Side-chain swaps in a minibinder against a DUF7684 domain-containing protein

The surface that the binder covers on its target, a DUF7684 domain-containing protein from Burkholderiales, has a strand with accessible backbone groups at its centre. On one side lies an acidic helix bearing an exposed tryptophan, and on the other a phenylalanine patch. All structures and effects on binding described here come from computation, not from experiment.

Target sequence: MSYSGKIVLFSASGYRPERDDVFLRDLLAARIELFCAVGVDAEKWEDALDWICIGEDELGEYVIVTTAHKDESLAEVVAFAEAFETRVPHSVQVVHR

Starting binder sequence: MSKSKSKSKDEEEIIILLIRFLNAFQKLIIKIIRKANNKNGDDSDIEIVEELRDILKELKEEFRKMLR

Co-folded model of the target and the binder:
Amino acid sequence: MSYSGKIVLFSASGYRPERDDVFLRDLLAARIELFCAVGVDAEKWEDALDWICIGEDELGEYVIVTTAHKDESLAEVVAFAEAFETRVPHSVQVVHR
Amino acid sequence: MSKSKSKSKDEEEIIILLIRFLNAFQKLIIKIIRKANNKNGDDSDIEIVEELRDILKELKEEFRKMLR
């Protein structure tokens, strides 16, 4: 699957490492610039990607800006992502999990 | 009283820079926590650093809300 450099993750059921870490590693491999988590476990999603980017040996070289939006609607988070300036222009892609 | 519903480009750029700075600071905090855990370090030091991380997350959230 091809990912935009701006991802808004809408979490309906929460973060589950066994299911979701592959997806998060795919986002890192795609070199996305912005990750915005909204919905259930938004802070856990933000933390999980942060830890994946750093890696176990502290050699994480690629930085993703990560955000967690605890009390905002999906529409508000999409507007934030659209306004957030990245090095390369990207459309906002909403992903449901 | 006038409500400011829009921001100048300069204000938006400053807010984005602050978000990027806080994001970088949080990455540094994660590295510190990982290094401390690898050494089986003092758990009280880790708790203090995690509290700092929580404060930085709240500050980043406030700046994100300002960008709306």
């Amino acid at each position: 699957m091809s990912y935009s450099g701006k991802i808004v993750l809408f979490s309906a059921s929460g973060y589950r490492p066994e299911r979701d870490d592959v997806f998060l590693r795919d986002l890192l491999a795609a070199r996305i610039e912005l990750f915005c988590a909204v919905g259930v476990d938004a802070e856990k999603w933000e933390d999980a990607l942060d830890w994946i980017c750093i890696g176990e040996d502290e050699l994480g070289e690629y930085v993703i800006v990560t955000t967690a939006h605890k009390d905002e609607s999906l529409a508000e988070v999409v507007a934030f992502a659209e306004a957030f300036e990245t090095r390369v222009p990207h459309s906002v892609q909403v992903v449901h999990r | 009283m006038s409500k400011s519903k829009s921001k100048s480009k300069d204000e938006e750029e400053i807010i984005i820079l602050l978000i990027r700075f806080l994001n970088a600071f949080q990455k540094l905090i994660i590295k510190i926590i990982r290094k401390a855990n690898n050494k089986n370090g003092d758990d009280s030091d880790i708790e203090i650093v995690e509290e700092l991380r929580d404060i930085l997350k709240e500050l980043k959230e406030e700046f994100r809300k300002m960008l709306r």

The 68-residue binder meets this surface with two helices. Its first helix runs from target Phe84, across the strand at Val65 and Thr66, to Trp51 and Ile54. Its second offers basic side chains to target Glu46 and Asp47 and ends near target Phe80. Swaps always refer to the binder, and each mutant is compared with the parent sequence, meaning the best design up to that point.

1. The mutant with I19M and K57R scores below the parent sequence. In the parent, binder Ile19 rests on target Phe84 and binder Lys57 forms a salt bridge with target Asp47. Although the swaps preserve hydrophobicity and charge, the mutant cannot be placed reliably on the target, so no contacts are available to explain the loss.

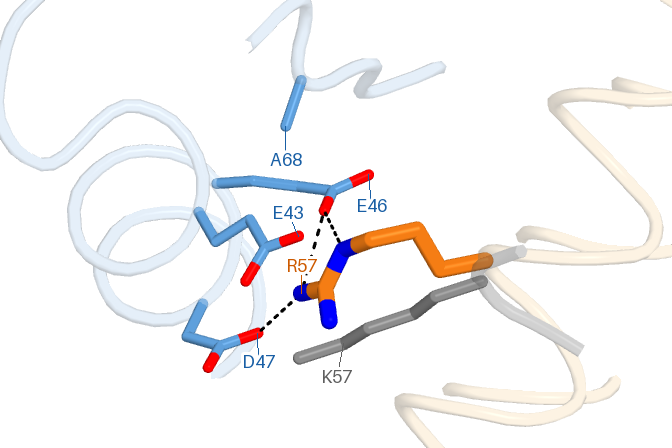
The K57R swap near target Glu43, Glu46, Asp47 and Ala68, with the old side chain gray, the new one orange and target residues blue. In every panel, a dashed line is a polar contact in that particular model; the description keeps to bonds found in a majority of the models.

2. Combining K57D with E61R is expected to hurt. Binder Glu61 only grazes target Lys70, while the swap at binder position 57 replaces a partner of target Asp47 with a like charge. Repulsion is plausible, but the mutant's binding mode is uncertain and neither swap is isolated.

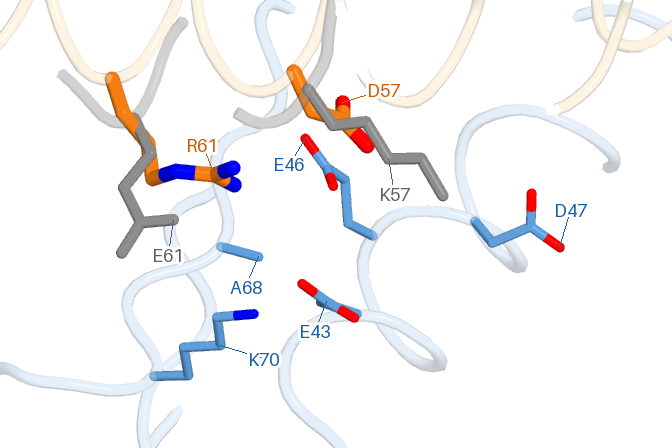
K57D and E61R with target Glu43, Glu46, Asp47, Ala68 and Lys70.

3. With L67F and R68S, the mutant ranks level with the parent sequence and is not kept. Binder Phe67 extends the leucine's contact with target Phe80 to Ala83 and Phe84, while binder Ser68 gives up the arginine's salt bridge to target Glu76. The gain and loss may cancel.

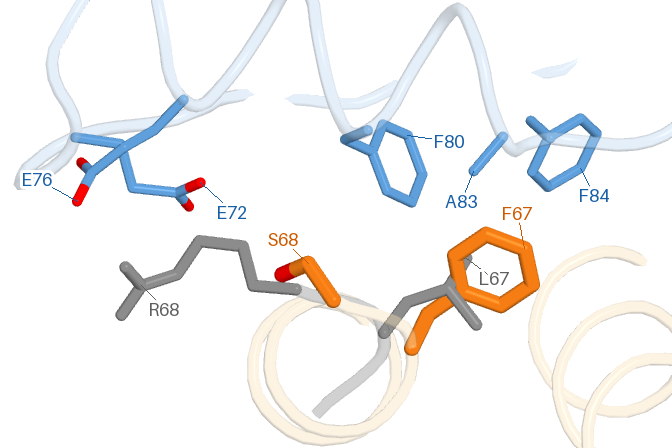
L67F and R68S with target Glu76, Phe80, Ala83 and Phe84.

4. The I33Y and K35F mutant is predicted to bind worse. Binder Ile33 lies against target Trp51, whereas binder Lys35 has no lasting contact. A tyrosine might crowd the tryptophan, but without a dependable model of this complex that remains conjecture.

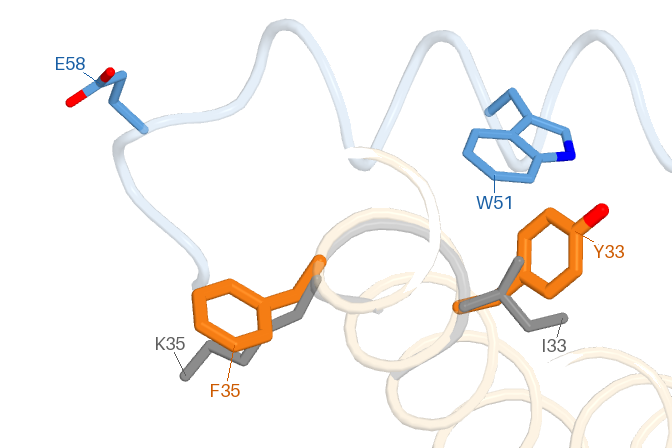
I33Y and K35F with target Trp51 and Glu58.

5. I19F together with R20I ranks lower. Both original residues touch target Phe84, and binder Arg20 also contacts target Val65 and hydrogen bonds to the Glu85 backbone. An isoleucine side chain cannot make that bond, and phenylalanine needs more room at position 19. Either could matter, but the mutant finds no convincing placement.

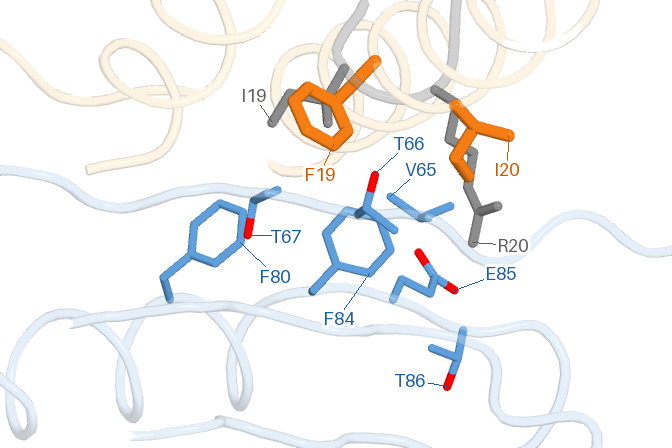
I19F and R20I with target Val65, Phe80, Phe84 and Glu85.

6. A24V leaves the score about unchanged, so the starting design remains the parent sequence. Binder Val24 reaches target Val63, as does binder Lys27, but binder Arg64 loses its hydrogen bond to the backbone of target Ala68. The added hydrophobic contact brings no evident net benefit.

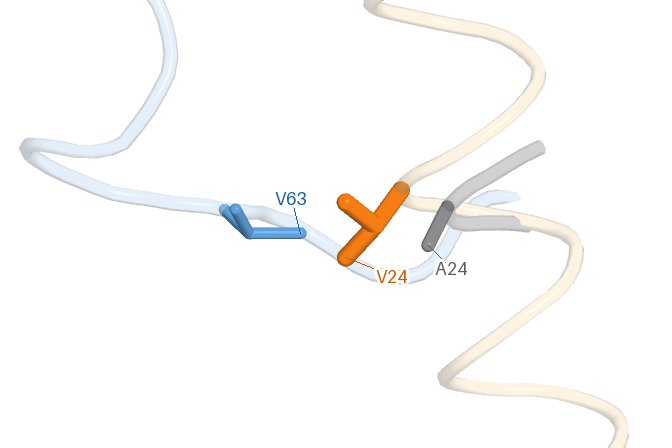
A24V beside target Val63.

7. The R20Y and N23Q mutant scores above the parent sequence and replaces it. Binder Tyr20 keeps the contacts with target Val65 and Phe84, though not the bond to the Glu85 backbone. Binder Gln23 retains hydrogen bonds to the target backbone at Ile64 and Thr66, adds one to Asp50, and lies along Val63, Ile64 and Val65. Meanwhile binder Lys27 leaves target Asp50 and Ile64 for the backbone of Gly60 and Tyr62. The longer amide appears well suited to bridging strand and helix, but its share cannot be separated from the tyrosine's.

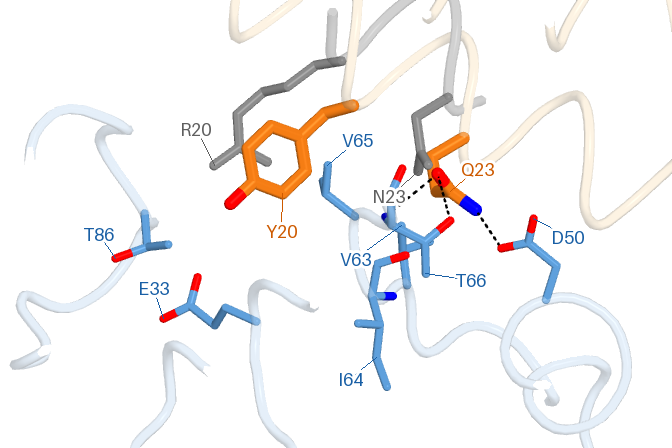
R20Y and N23Q with target Glu33, Asp50 and Val63 through Thr66.

8. I16S has little predicted effect and is set aside. Like the isoleucine, binder Ser16 touches target Phe84 and Glu85, and it adds a hydrogen bond to the Glu85 backbone. Losses elsewhere, including the contact of binder Tyr20 with target Phe84, may offset that bond.

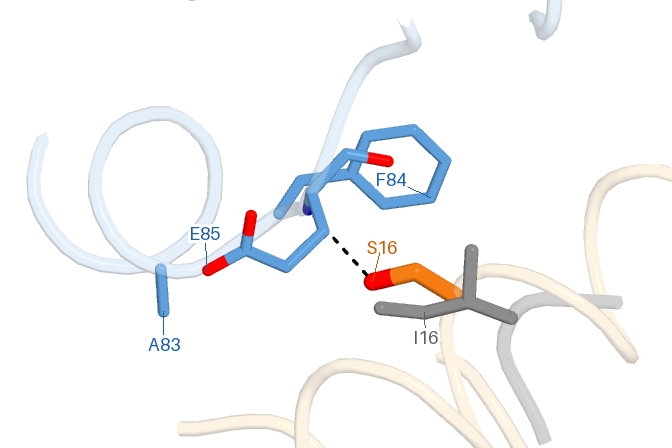
I16S with target Ala83, Phe84 and Glu85.

9. Pairing I19V with R53M is expected to hurt binding. Binder Val19 still touches target Phe84 and also meets Val65. Binder Met53 settles against target Trp51, abandoning the arginine's salt bridges to Asp47 and Asp50. Losing a positive charge beside this acidic helix is a likely cause, even with binder Lys57 pairing with target Asp47, although the valine may contribute.

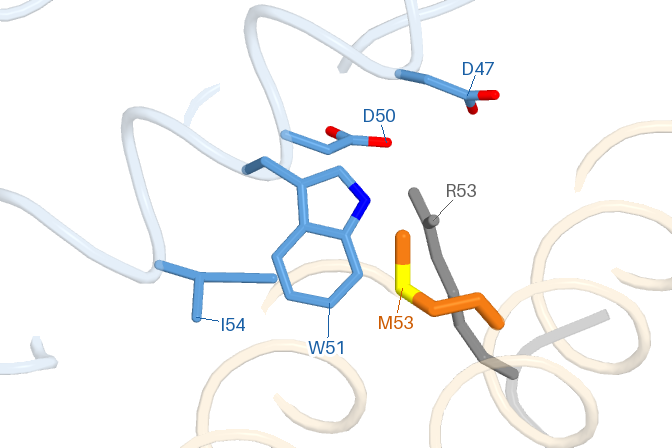
R53M with target Asp47, Asp50, Trp51 and Ile54.

10. The mutant carrying R34E and R64M ranks lower. Binder Glu34 all but loses the arginine's contact with target Ile54 and brings negative charge toward an acidic surface. Binder Met64 stays on target Thr67 and Phe80 and gains Phe84, but forfeits a hydrogen bond to His69 and a salt bridge to Glu72. This mutant alone cannot show which change matters.

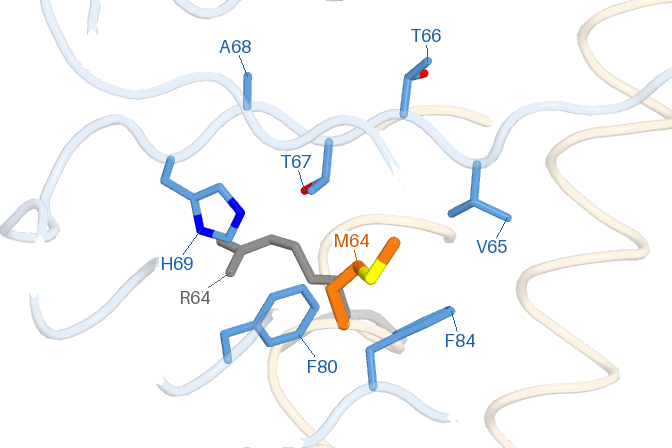
R64M with target Thr67, His69, Phe80 and Phe84.

11. A24K with R64M scores below the parent sequence. Binder Met64 makes the same exchange of polar for hydrophobic contacts. Binder Lys24 lies against target Val63, and nearby binder Lys27 loses its bond to the backbone of target Gly60. A charged side chain may fit poorly between a hydrophobic residue and another lysine.

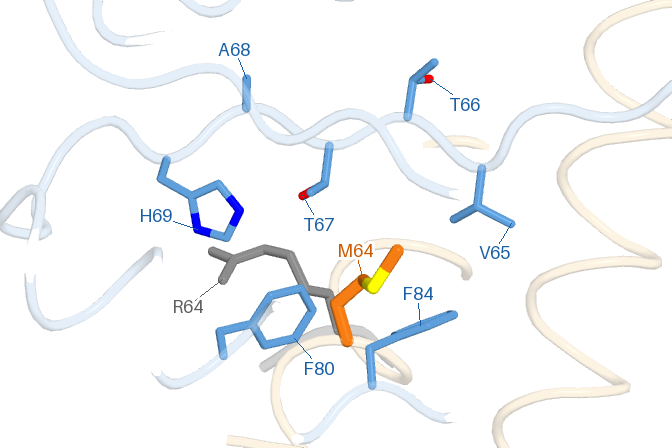
R64M among target Thr67, Ala68, His69, Phe80 and Phe84.

12. The I30L mutant is predicted to bind better and becomes the parent sequence. Binder Leu30 touches the same target residues as the isoleucine, namely Asp50, Trp51 and Ile54, and binder Gln26 gains a hydrogen bond to target Asp50. As the only swap, I30L takes the credit. Moving the side-chain branch outward probably improves the fit, and leucine is also generally more favorable in a helix.

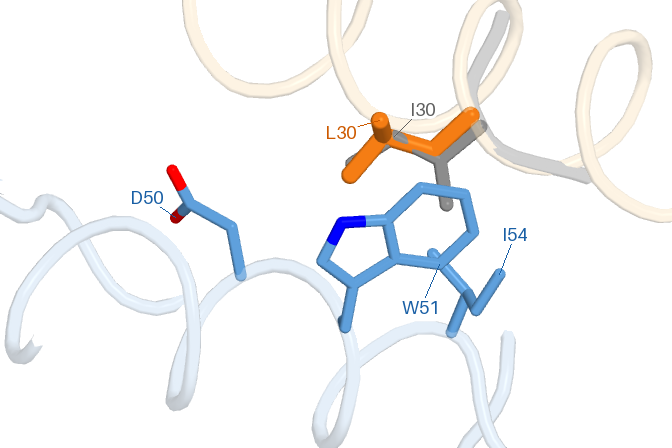
I30L with target Asp50, Trp51 and Ile54.

13. R64M alone scores about the same as the parent sequence, which keeps its arginine. Contact with target Phe84 apparently makes up for the bonds lost to target His69 and Glu72. This points to R34E and A24K as the likelier liabilities in mutants 10 and 11, although those were made before I30L.

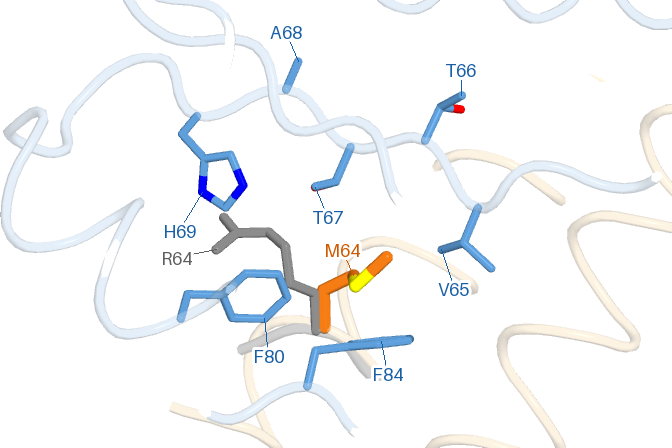
R64M alongside target Thr67, His69, Phe80 and Phe84.

14. L17D with K27N ranks higher, and both swaps are carried forward. Binder position 17 makes no persistent target contact with either side chain. Binder Asn27 keeps only the contact with target Ile54, giving up the lysine's bonds to the backbone of Cys53, Gly60 and Tyr62. Target Asp50 gains a salt bridge to binder Arg53 and loses its bond to binder Gln26. The contacts do not readily explain the improvement, and it cannot be assigned to one swap.

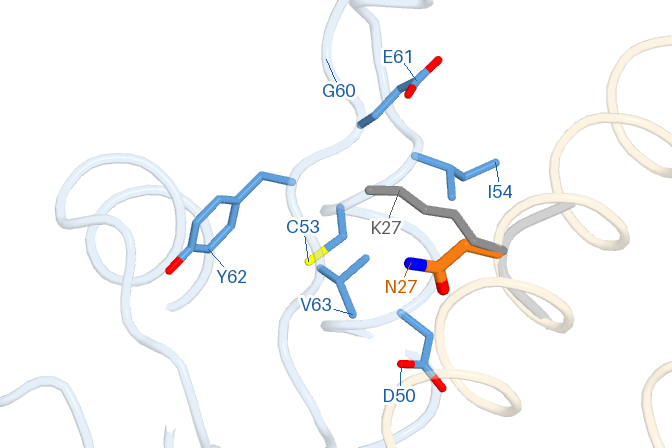
K27N with target Asp50, Cys53, Ile54, Gly60 and Tyr62.

15. E13I plus I16S is expected to make little difference and is not adopted. Binder Ile13 replaces a like-charge approach to target Glu85 with a packing contact, and binder Ser16 bonds to that residue's backbone. Binder Lys9 also pairs with target Glu85, but binder Glu12 now lies close to it, so the repulsion may simply have moved.

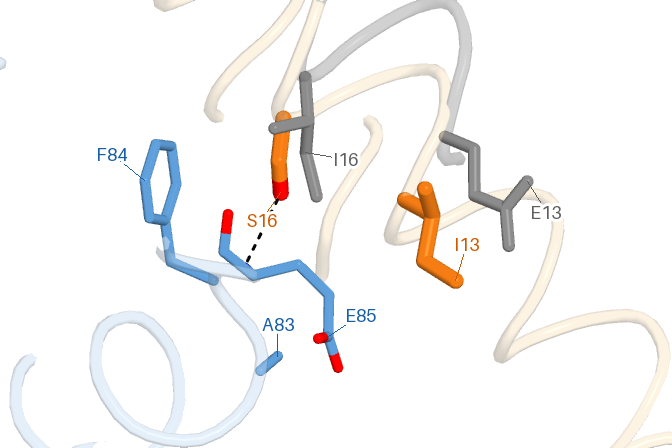
E13I and I16S with target Ala83, Phe84 and Glu85.

16. N38K ranks alongside the parent sequence, which stays in place. Neither asparagine nor lysine at binder position 38 engages the target consistently, so the added positive charge seems to find no partner.

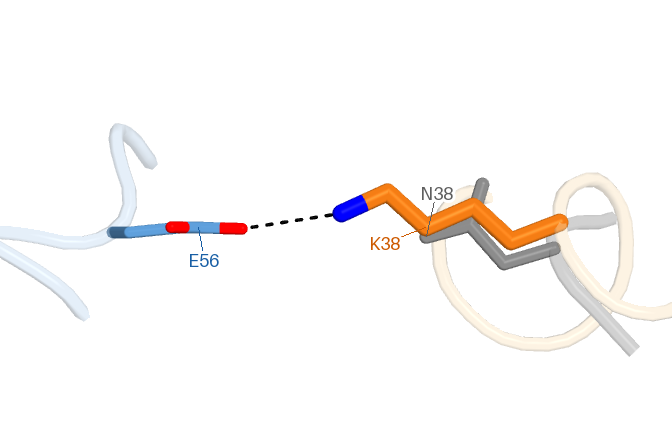
N38K with target Glu56.

17. I16S, made alone in the current parent sequence, scores roughly level and is not retained. The serine's bond to the backbone of target Glu85 returns, while binder Tyr20 loses target Phe84 and binder Arg53 loses target Asp50. An extra hydrogen bond need not improve the interface as a whole.

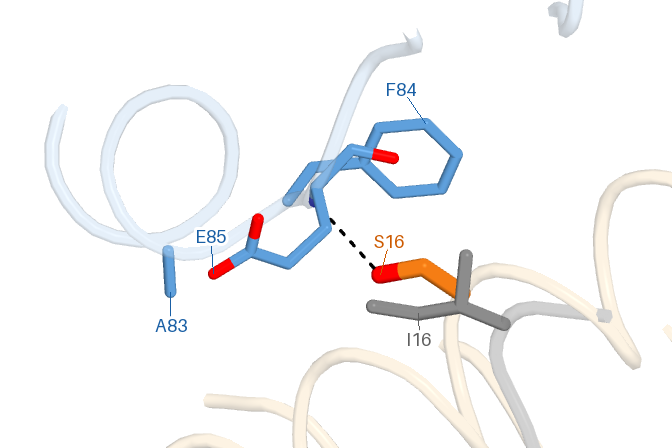
I16S beside target Ala83, Phe84 and Glu85.

18. The A24V and D45L mutant is predicted to bind about as well as the parent sequence, which is kept. Binder Val24 turns the alanine's glancing contact with target Val63 into a fuller one, again without evident benefit. Binder position 45 has no stable target contact before or after the swap.

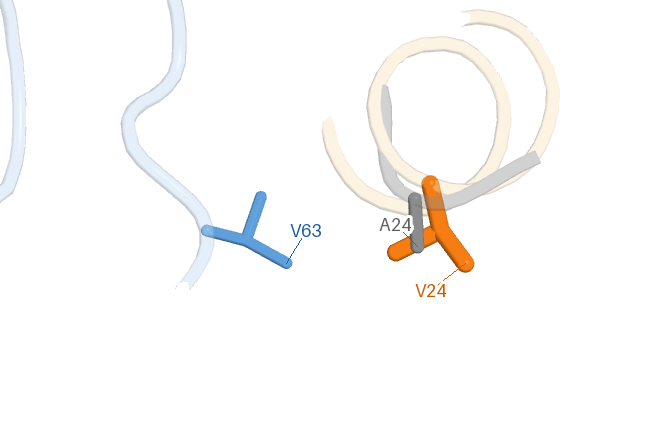
A24V next to target Val63.

The best design overall is mutant 14, which carries L17D, R20Y, N23Q, K27N and I30L. It ranks far higher than the starting design, and its interface is predicted with confidence.

Final binder sequence: MSKSKSKSKDEEEIIIDLIYFLQAFQNLILKIIRKANNKNGDDSDIEIVEELRDILKELKEEFRKMLR

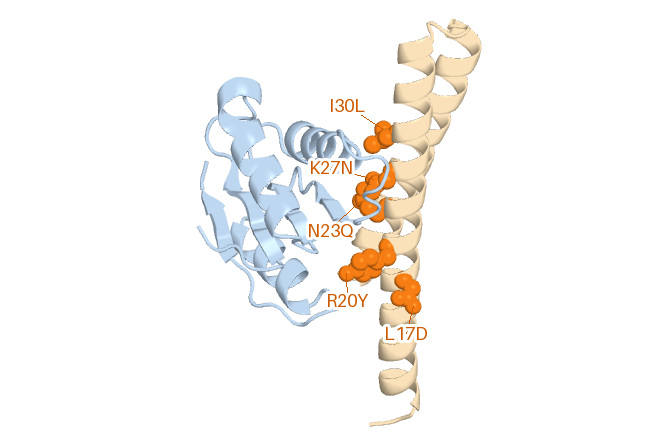
The final complex, with the target pale blue, the binder pale orange and the side chains that differ from the start as orange spheres.

The predictions favor a binder with a polar centre between hydrophobic patches. At the centre, binder Gln23 hydrogen bonds to target Asp50 and Thr66. On one side, binder Ile19 and Tyr20 cover target Val65 and Phe84, and the tyrosine also bonds to target Glu33 in the final model. On the other, aliphatic binder Leu30 and Ile33 meet target Trp51, while binder Asn27, Leu30, Lys31 and Arg34 surround target Ile54. Leucine at position 30 is the only gain traced to a single swap; Tyr20 with Gln23, and Asp17 with Asn27, are supported as pairs.

Along the second helix, the predictions favor basic residues with acidic partners: binder Arg53 with target Asp47 and Asp50, and binder Lys60 with target Glu46. Binder positions 64 and 67 cover target Phe80, with arginine or methionine serving at 64 and a hydrophobic residue at 67. Serine at binder position 16 and valine at 24 are tolerated without gain.

The predictions argue against acidic residues at binder positions 34 and 57, loss of the charge at 53, lysine at 24, and longer or aromatic side chains at 19 and 33. Each of these cautions is an inference from mutants that also carry a second swap.